Q: What surface does this antibody Fv cover on its target, a GyrI-like small molecule binding domain-containing protein?

Target: MTLHTFPKQKYVVFKHFGPSNEIPYTYGELWKVFDRGGYKIKVGMPEIEIVKSNMFGKEETAEYEMEIWLPVQ

Starting design: VH: QVQLVQSGAEVKKPGASVKVSCKASGYDFIANFFHWVRQAPGQGLEWMGRIDPLLGFTKYAPRLQDRVTMTRDTSTSTVYMELSSLRSEDTAVYYCARRRNGTIAYWGQGTTVTVSS VL: DVVMTQSPLSLPVTLGQPASISCKSSQSLLDKYGYIELNWFQQRPGQSPRRLIYEASKRSSGVPDRFSGSGSGTDFTLKISRVEAEDVGVYYCMQDLKQTDTFGQGTRLEIK

A: It covers a largely helical patch, where target Tyr27 and Trp31 lie beside the charged Lys32, Asp35 and Arg36, and reaches the loop at target Ile41. Every structure and binding outcome here is computed, and none is measured. Numbering runs sequentially along each chain, without an antibody scheme.

Q: What does heavy A31G+R99M do?

A: It is predicted to improve binding and becomes the best design so far. Heavy Gly31 brushes target Phe34 as well as Trp31 and Ile41. Heavy Met99 rests against target Lys32 as arginine does, plausibly without the charge repulsion, though neither edit can be credited alone.

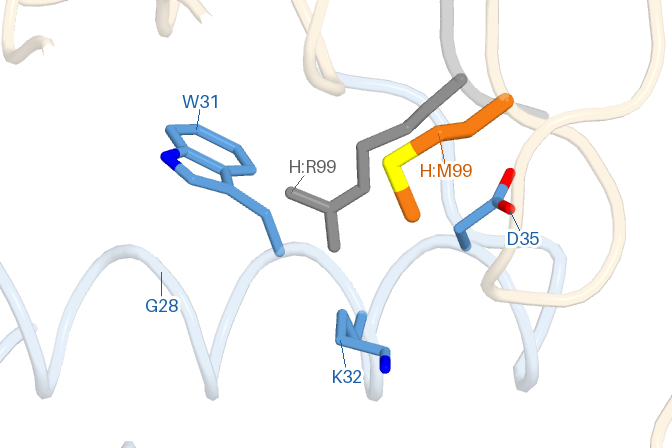
Heavy R99M is shown with the old side chain gray, the new one orange, and target Trp31, Lys32 and Asp35 blue. Each close-up shows one of several predicted models, with close polar atoms joined by dashes; only those that persist from model to model count as bonds in the text.

Q: And heavy I30L+F57Y?

A: This mutant comes out ahead in the prediction, and both edits are carried forward. Heavy Leu30 still meets target Ile41, and heavy Tyr57 still covers target Pro24 and Tyr27. Heavy Gly102 gains a backbone hydrogen bond to target Lys32, perhaps through a subtle shift in fit.

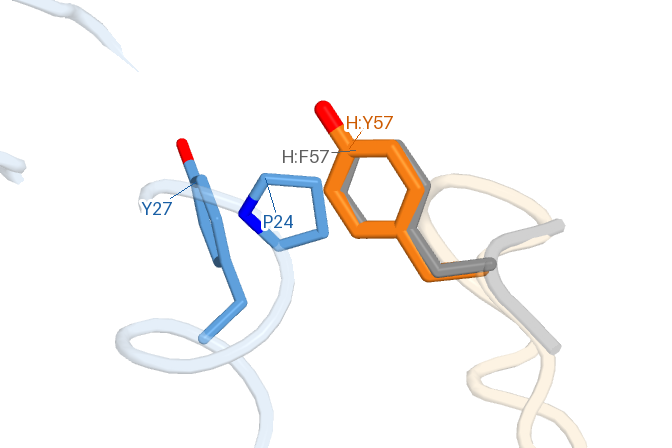
Heavy F57Y is shown with target Pro24 and Tyr27.

Q: What about heavy Y27E + light E37Q?

A: Predicted binding is about unchanged, so neither is kept. Heavy Glu27 replaces packing against target Lys40 with a salt bridge. Light Gln37 trades salt bridges to target Lys32 and Arg36 for a hydrogen bond to Lys32. The effects may cancel.

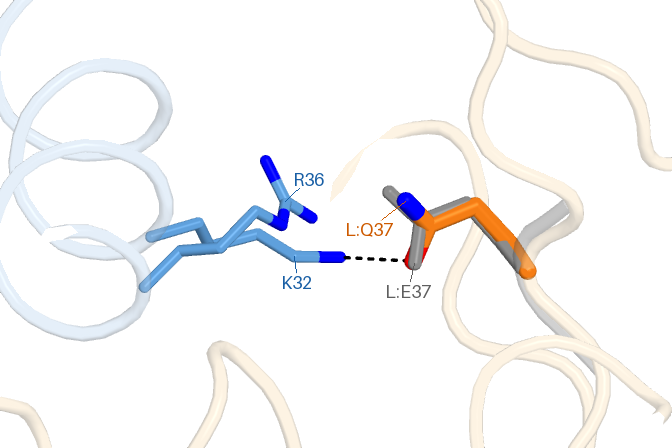
Light E37Q appears with target Lys32 and Arg36.

Q: How does heavy G31L fare?

A: It brings a large predicted loss. The leucine only grazes target Trp31 and Ile41, while heavy Leu30, Asn32 and Met99 lose their packing against target Ile41, Asp35 and Lys32, respectively. A bulky side chain here probably displaces the loop.

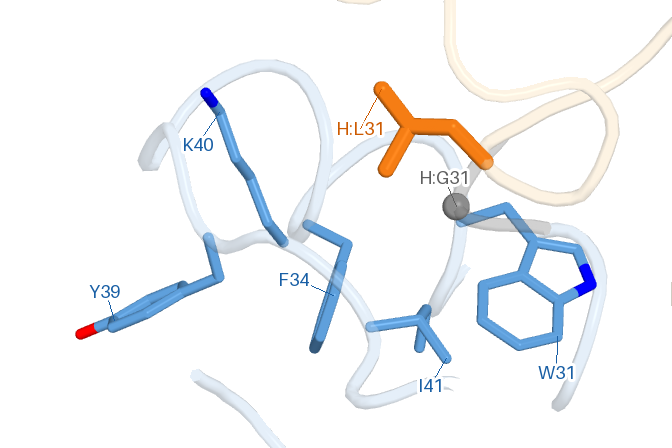
Heavy G31L is drawn with target Trp31, Phe34 and Ile41.

Q: And light D31E?

A: The predicted effect is neutral, and aspartate stays. Light Asp31 only skims target Arg36, and glutamate finds no lasting partner. The bond from heavy Gly102 to target Lys32 also disappears, which suggests that losing it costs little.

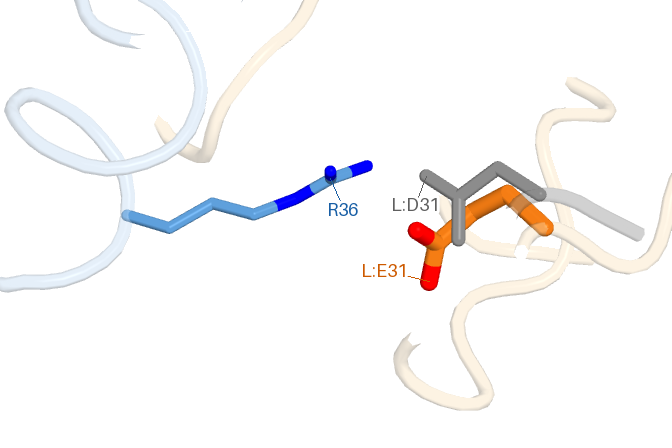
Light D31E is shown with target Arg36.

Q: What happens with heavy L30I + light Q99E?

A: The pair is expected to hurt binding. Heavy Ile30 keeps contact with target Ile41, but light Glu99 loses glutamine's hydrogen bond to the target Tyr25 backbone and its contact with target Gly28. Glutamate lacks the amide's hydrogen bond donor, which may contribute.

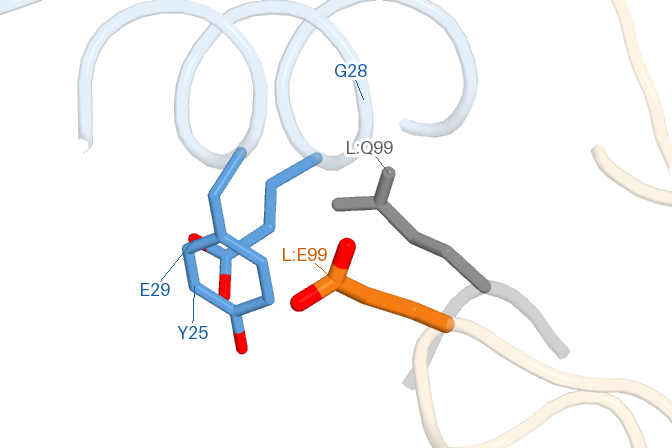
Light Q99E appears with target Tyr25, Gly28 and Glu29.

Q: And heavy Y57W + light Y33H?

A: This mutant comes out behind in the prediction. Heavy Trp57 covers target Pro24 and Tyr27 as tyrosine does, while light His33 gives up faint contacts with target Glu29 and Val33. These small differences do not clearly explain the result.

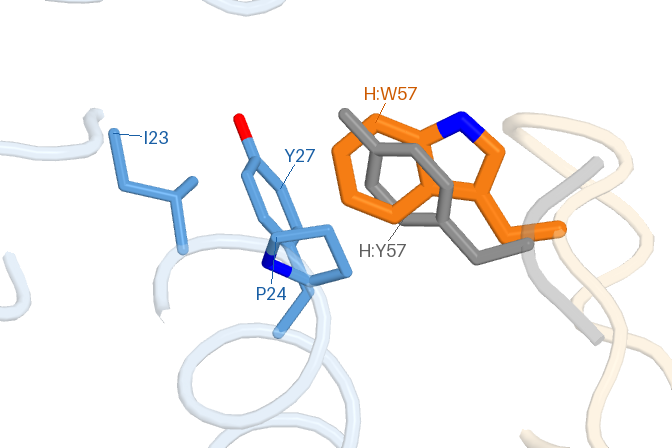
Heavy Y57W is drawn with target Ile23, Pro24 and Tyr27.

Q: What does light D31T+Q99Y do?

A: Its predicted effect is strongly negative. Light Thr31 has no stable contact. Light Tyr99 still touches target Tyr25, but loses the bond to its backbone and the contact with target Gly28. Heavy Asn32 also stops packing against target Asp35. The ring may fit poorly where glutamine sits, though that edit is not isolated.

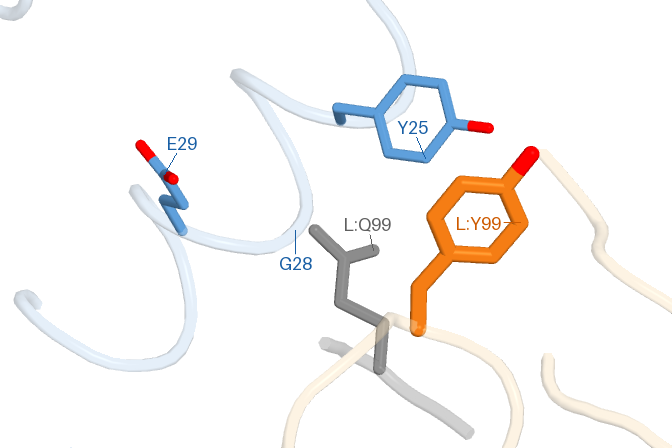
Light Q99Y is shown with target Tyr25, Gly28 and Glu29.

Q: How about heavy Y57F + light T100P?

A: It is predicted to impair binding severely. Heavy Phe57 retains the contacts with target Pro24 and Tyr27. Light position 100 has no lasting target contact either way, yet neighbouring light Gln99 loses its bond to the target Tyr25 backbone. Proline's rigidity may be reshaping that loop.

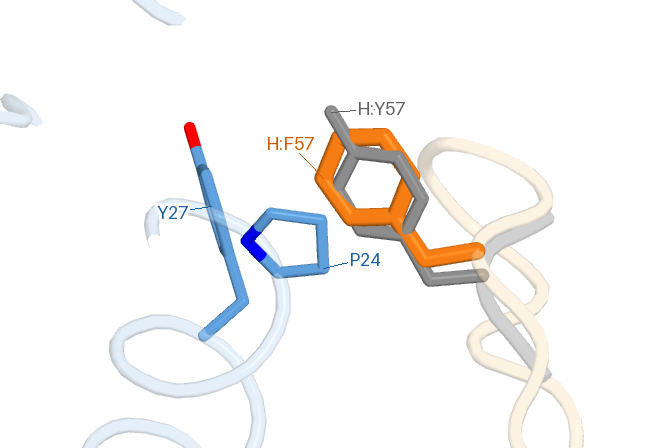
Heavy Y57F appears with target Pro24 and Tyr27.

Q: And heavy N32Y + light Y35E?

A: The result is a predicted loss. Heavy Tyr32 leans on target Asp35 without asparagine's hydrogen bond, and light Glu35 stays against target Arg36 without forming a salt bridge. Heavy Leu30 also loses its packing with target Ile41. New contacts from heavy Phe33 and Met99 apparently fail to compensate.

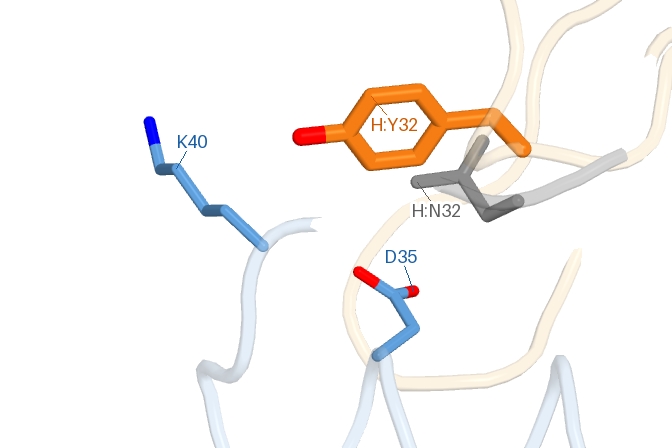
Heavy N32Y is drawn with target Asp35 and Lys40.

Q: What does heavy F33L do?

A: It is expected to help binding and joins the best design so far. Leucine keeps the contact with target Trp31 and gives up target Gly28. Heavy Met99 now reaches target Trp31 and Asp35, although heavy Asn32 packs less against the latter. The smaller hydrophobic side chain may let the methionine settle closer.

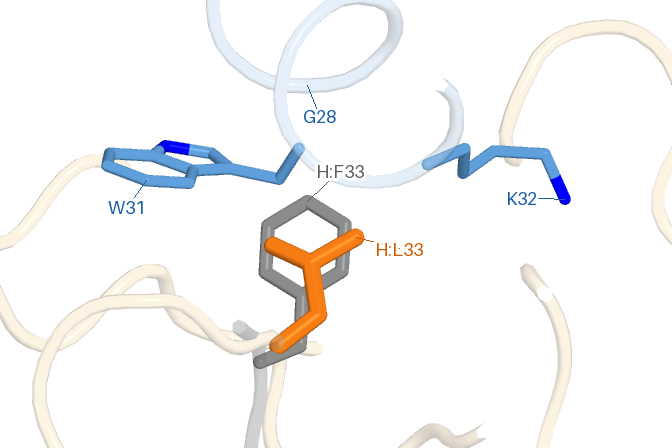
Heavy F33L is shown with target Gly28, Trp31 and Lys32.

Q: And heavy M99L+R100K?

A: The prediction stays about level, so neither is adopted. Heavy Leu99 holds target Lys32 and Asp35 but loses Trp31, while heavy Lys100 turns a glancing contact with target Asp35 into a backbone hydrogen bond. That may be an even trade.

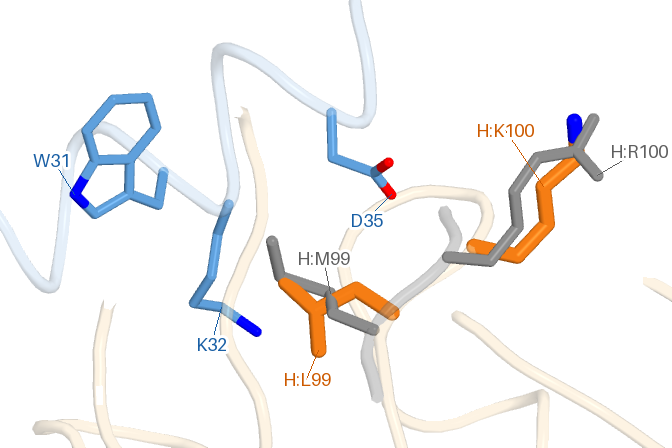
Heavy M99L+R100K appears with target Trp31, Lys32 and Asp35.

Q: How does heavy L55K fare?

A: It gives a predicted gain and is carried forward. Lysine lies against target Tyr27 as leucine does, and adds salt bridges to target Glu47 and Glu49. Its hydrocarbon stem and charged tip seem to suit an aromatic ring bordered by acids. Heavy Leu54 also gains contact with target Glu47, while heavy Asp28 meets target Lys40 and bonds to the target Ile41 backbone.

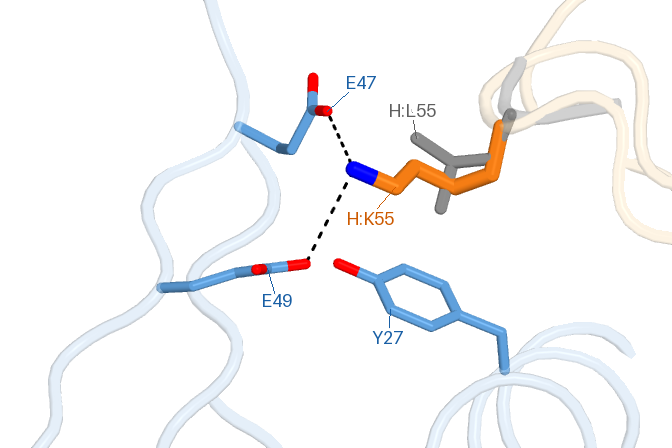
Heavy L55K is drawn with target Tyr27, Glu47 and Glu49.

Q: What about heavy L30I+K55L?

A: The predicted effect is negative. Heavy Leu55 keeps target Tyr27 but cannot form the salt bridges, and heavy Ile30 leaves target Ile41, merely brushing target Trp31. The missing charge probably matters, though the branching at heavy position 30 could contribute.

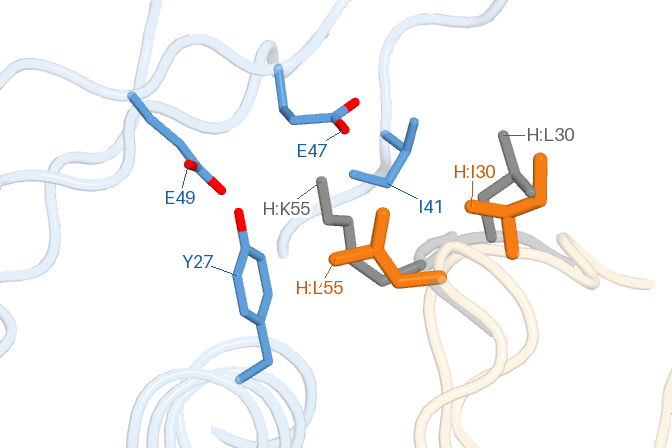
Heavy L30I+K55L is shown with target Tyr27, Ile41, Glu47 and Glu49.

Q: And heavy D52E + light D96S?

A: This mutant roughly ties in the prediction and is not kept. Heavy Glu52 preserves the hydrogen bond and packing with target Trp31. Light Ser96 has a backbone hydrogen bond to target Lys32 in place of a salt bridge. Heavy Asn32 and Arg100 lose bonds to target Asp35, perhaps partly offset by a backbone bond from heavy Asn101 to target Arg36.

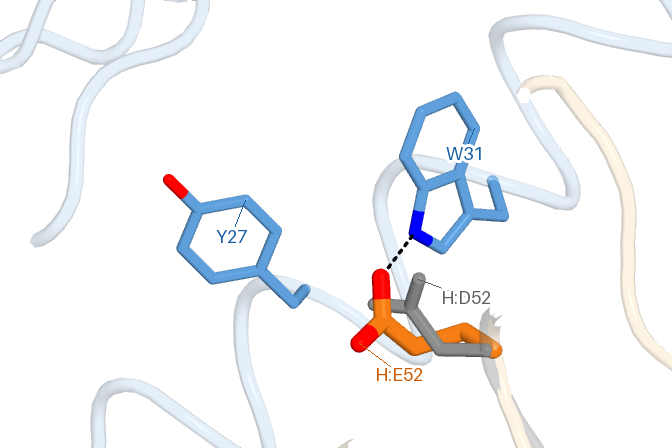
Heavy D52E appears with target Tyr27 and Trp31.

Q: What does heavy G31R do?

A: It is predicted to impair binding. Glycine's faint contacts give way to an arginine against target Lys40, bringing like charges together. Heavy Asp28 loses its hold on target Lys40 and Ile41. Since uncharged leucine also fares poorly, bulk is a likely problem apart from charge.

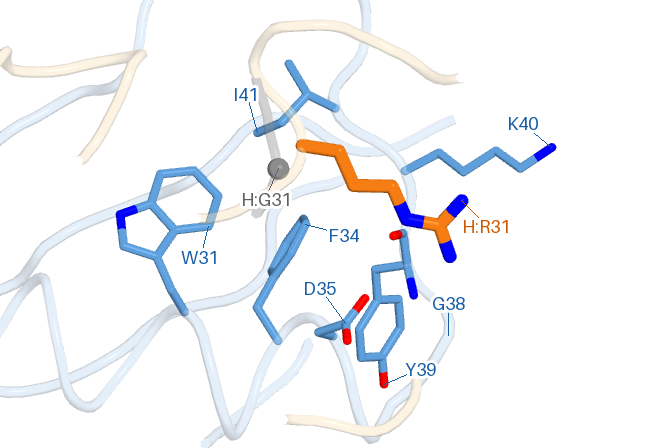
Heavy G31R is drawn with target Trp31, Phe34, Lys40 and Ile41.

Q: Which design is best overall?

A: The one carrying heavy I30L+A31G+F33L+L55K+F57Y+R99M, with the light chain unchanged. It comes out far ahead of the start in the prediction, with a confidently modelled interface.

Final design: VH: QVQLVQSGAEVKKPGASVKVSCKASGYDFLGNLFHWVRQAPGQGLEWMGRIDPLKGYTKYAPRLQDRVTMTRDTSTSTVYMELSSLRSEDTAVYYCARMRNGTIAYWGQGTTVTVSS VL: DVVMTQSPLSLPVTLGQPASISCKSSQSLLDKYGYIELNWFQQRPGQSPRRLIYEASKRSSGVPDRFSGSGSGTDFTLKISRVEAEDVGVYYCMQDLKQTDTFGQGTRLEIK

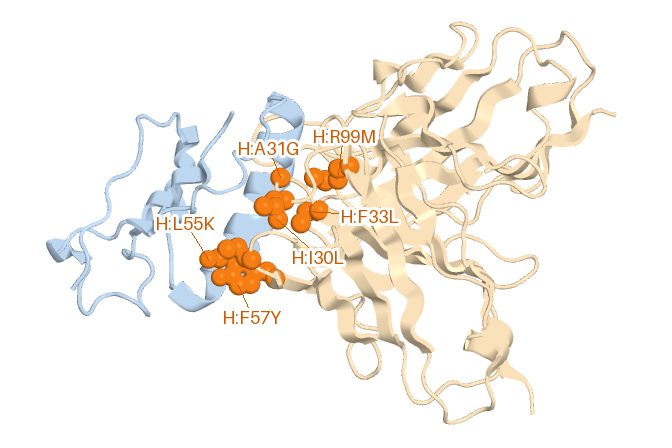
The whole complex shows the target pale blue and the binder pale orange, with side chains that differ from the start as orange spheres.

Q: What does this target want from a binder?

A: The predictions favor aliphatic side chains around target Trp31, from heavy Leu33, Leu54 and Met99, plus a hydrogen-bonding acid at heavy position 52. They favor heavy Lys55 reaching across target Tyr27 to Glu47 and Glu49, heavy Tyr57 over target Pro24, and heavy Leu30 on target Ile41, beside a tiny heavy Gly31.

In the favored model, heavy Asn32 and the backbone of heavy positions 100 to 102 bond to target Asp35. The light chain's acidic Glu37, Glu55 and Asp96 meet the basic patch of target Lys32 and Arg36, and light Gln99 bonds to the target Tyr25 backbone.

The predictions argue against bulk at heavy position 31. Less certainly, since those edits come in pairs, they also disfavor replacing light Gln99 or heavy Asn32, or putting proline at light position 100.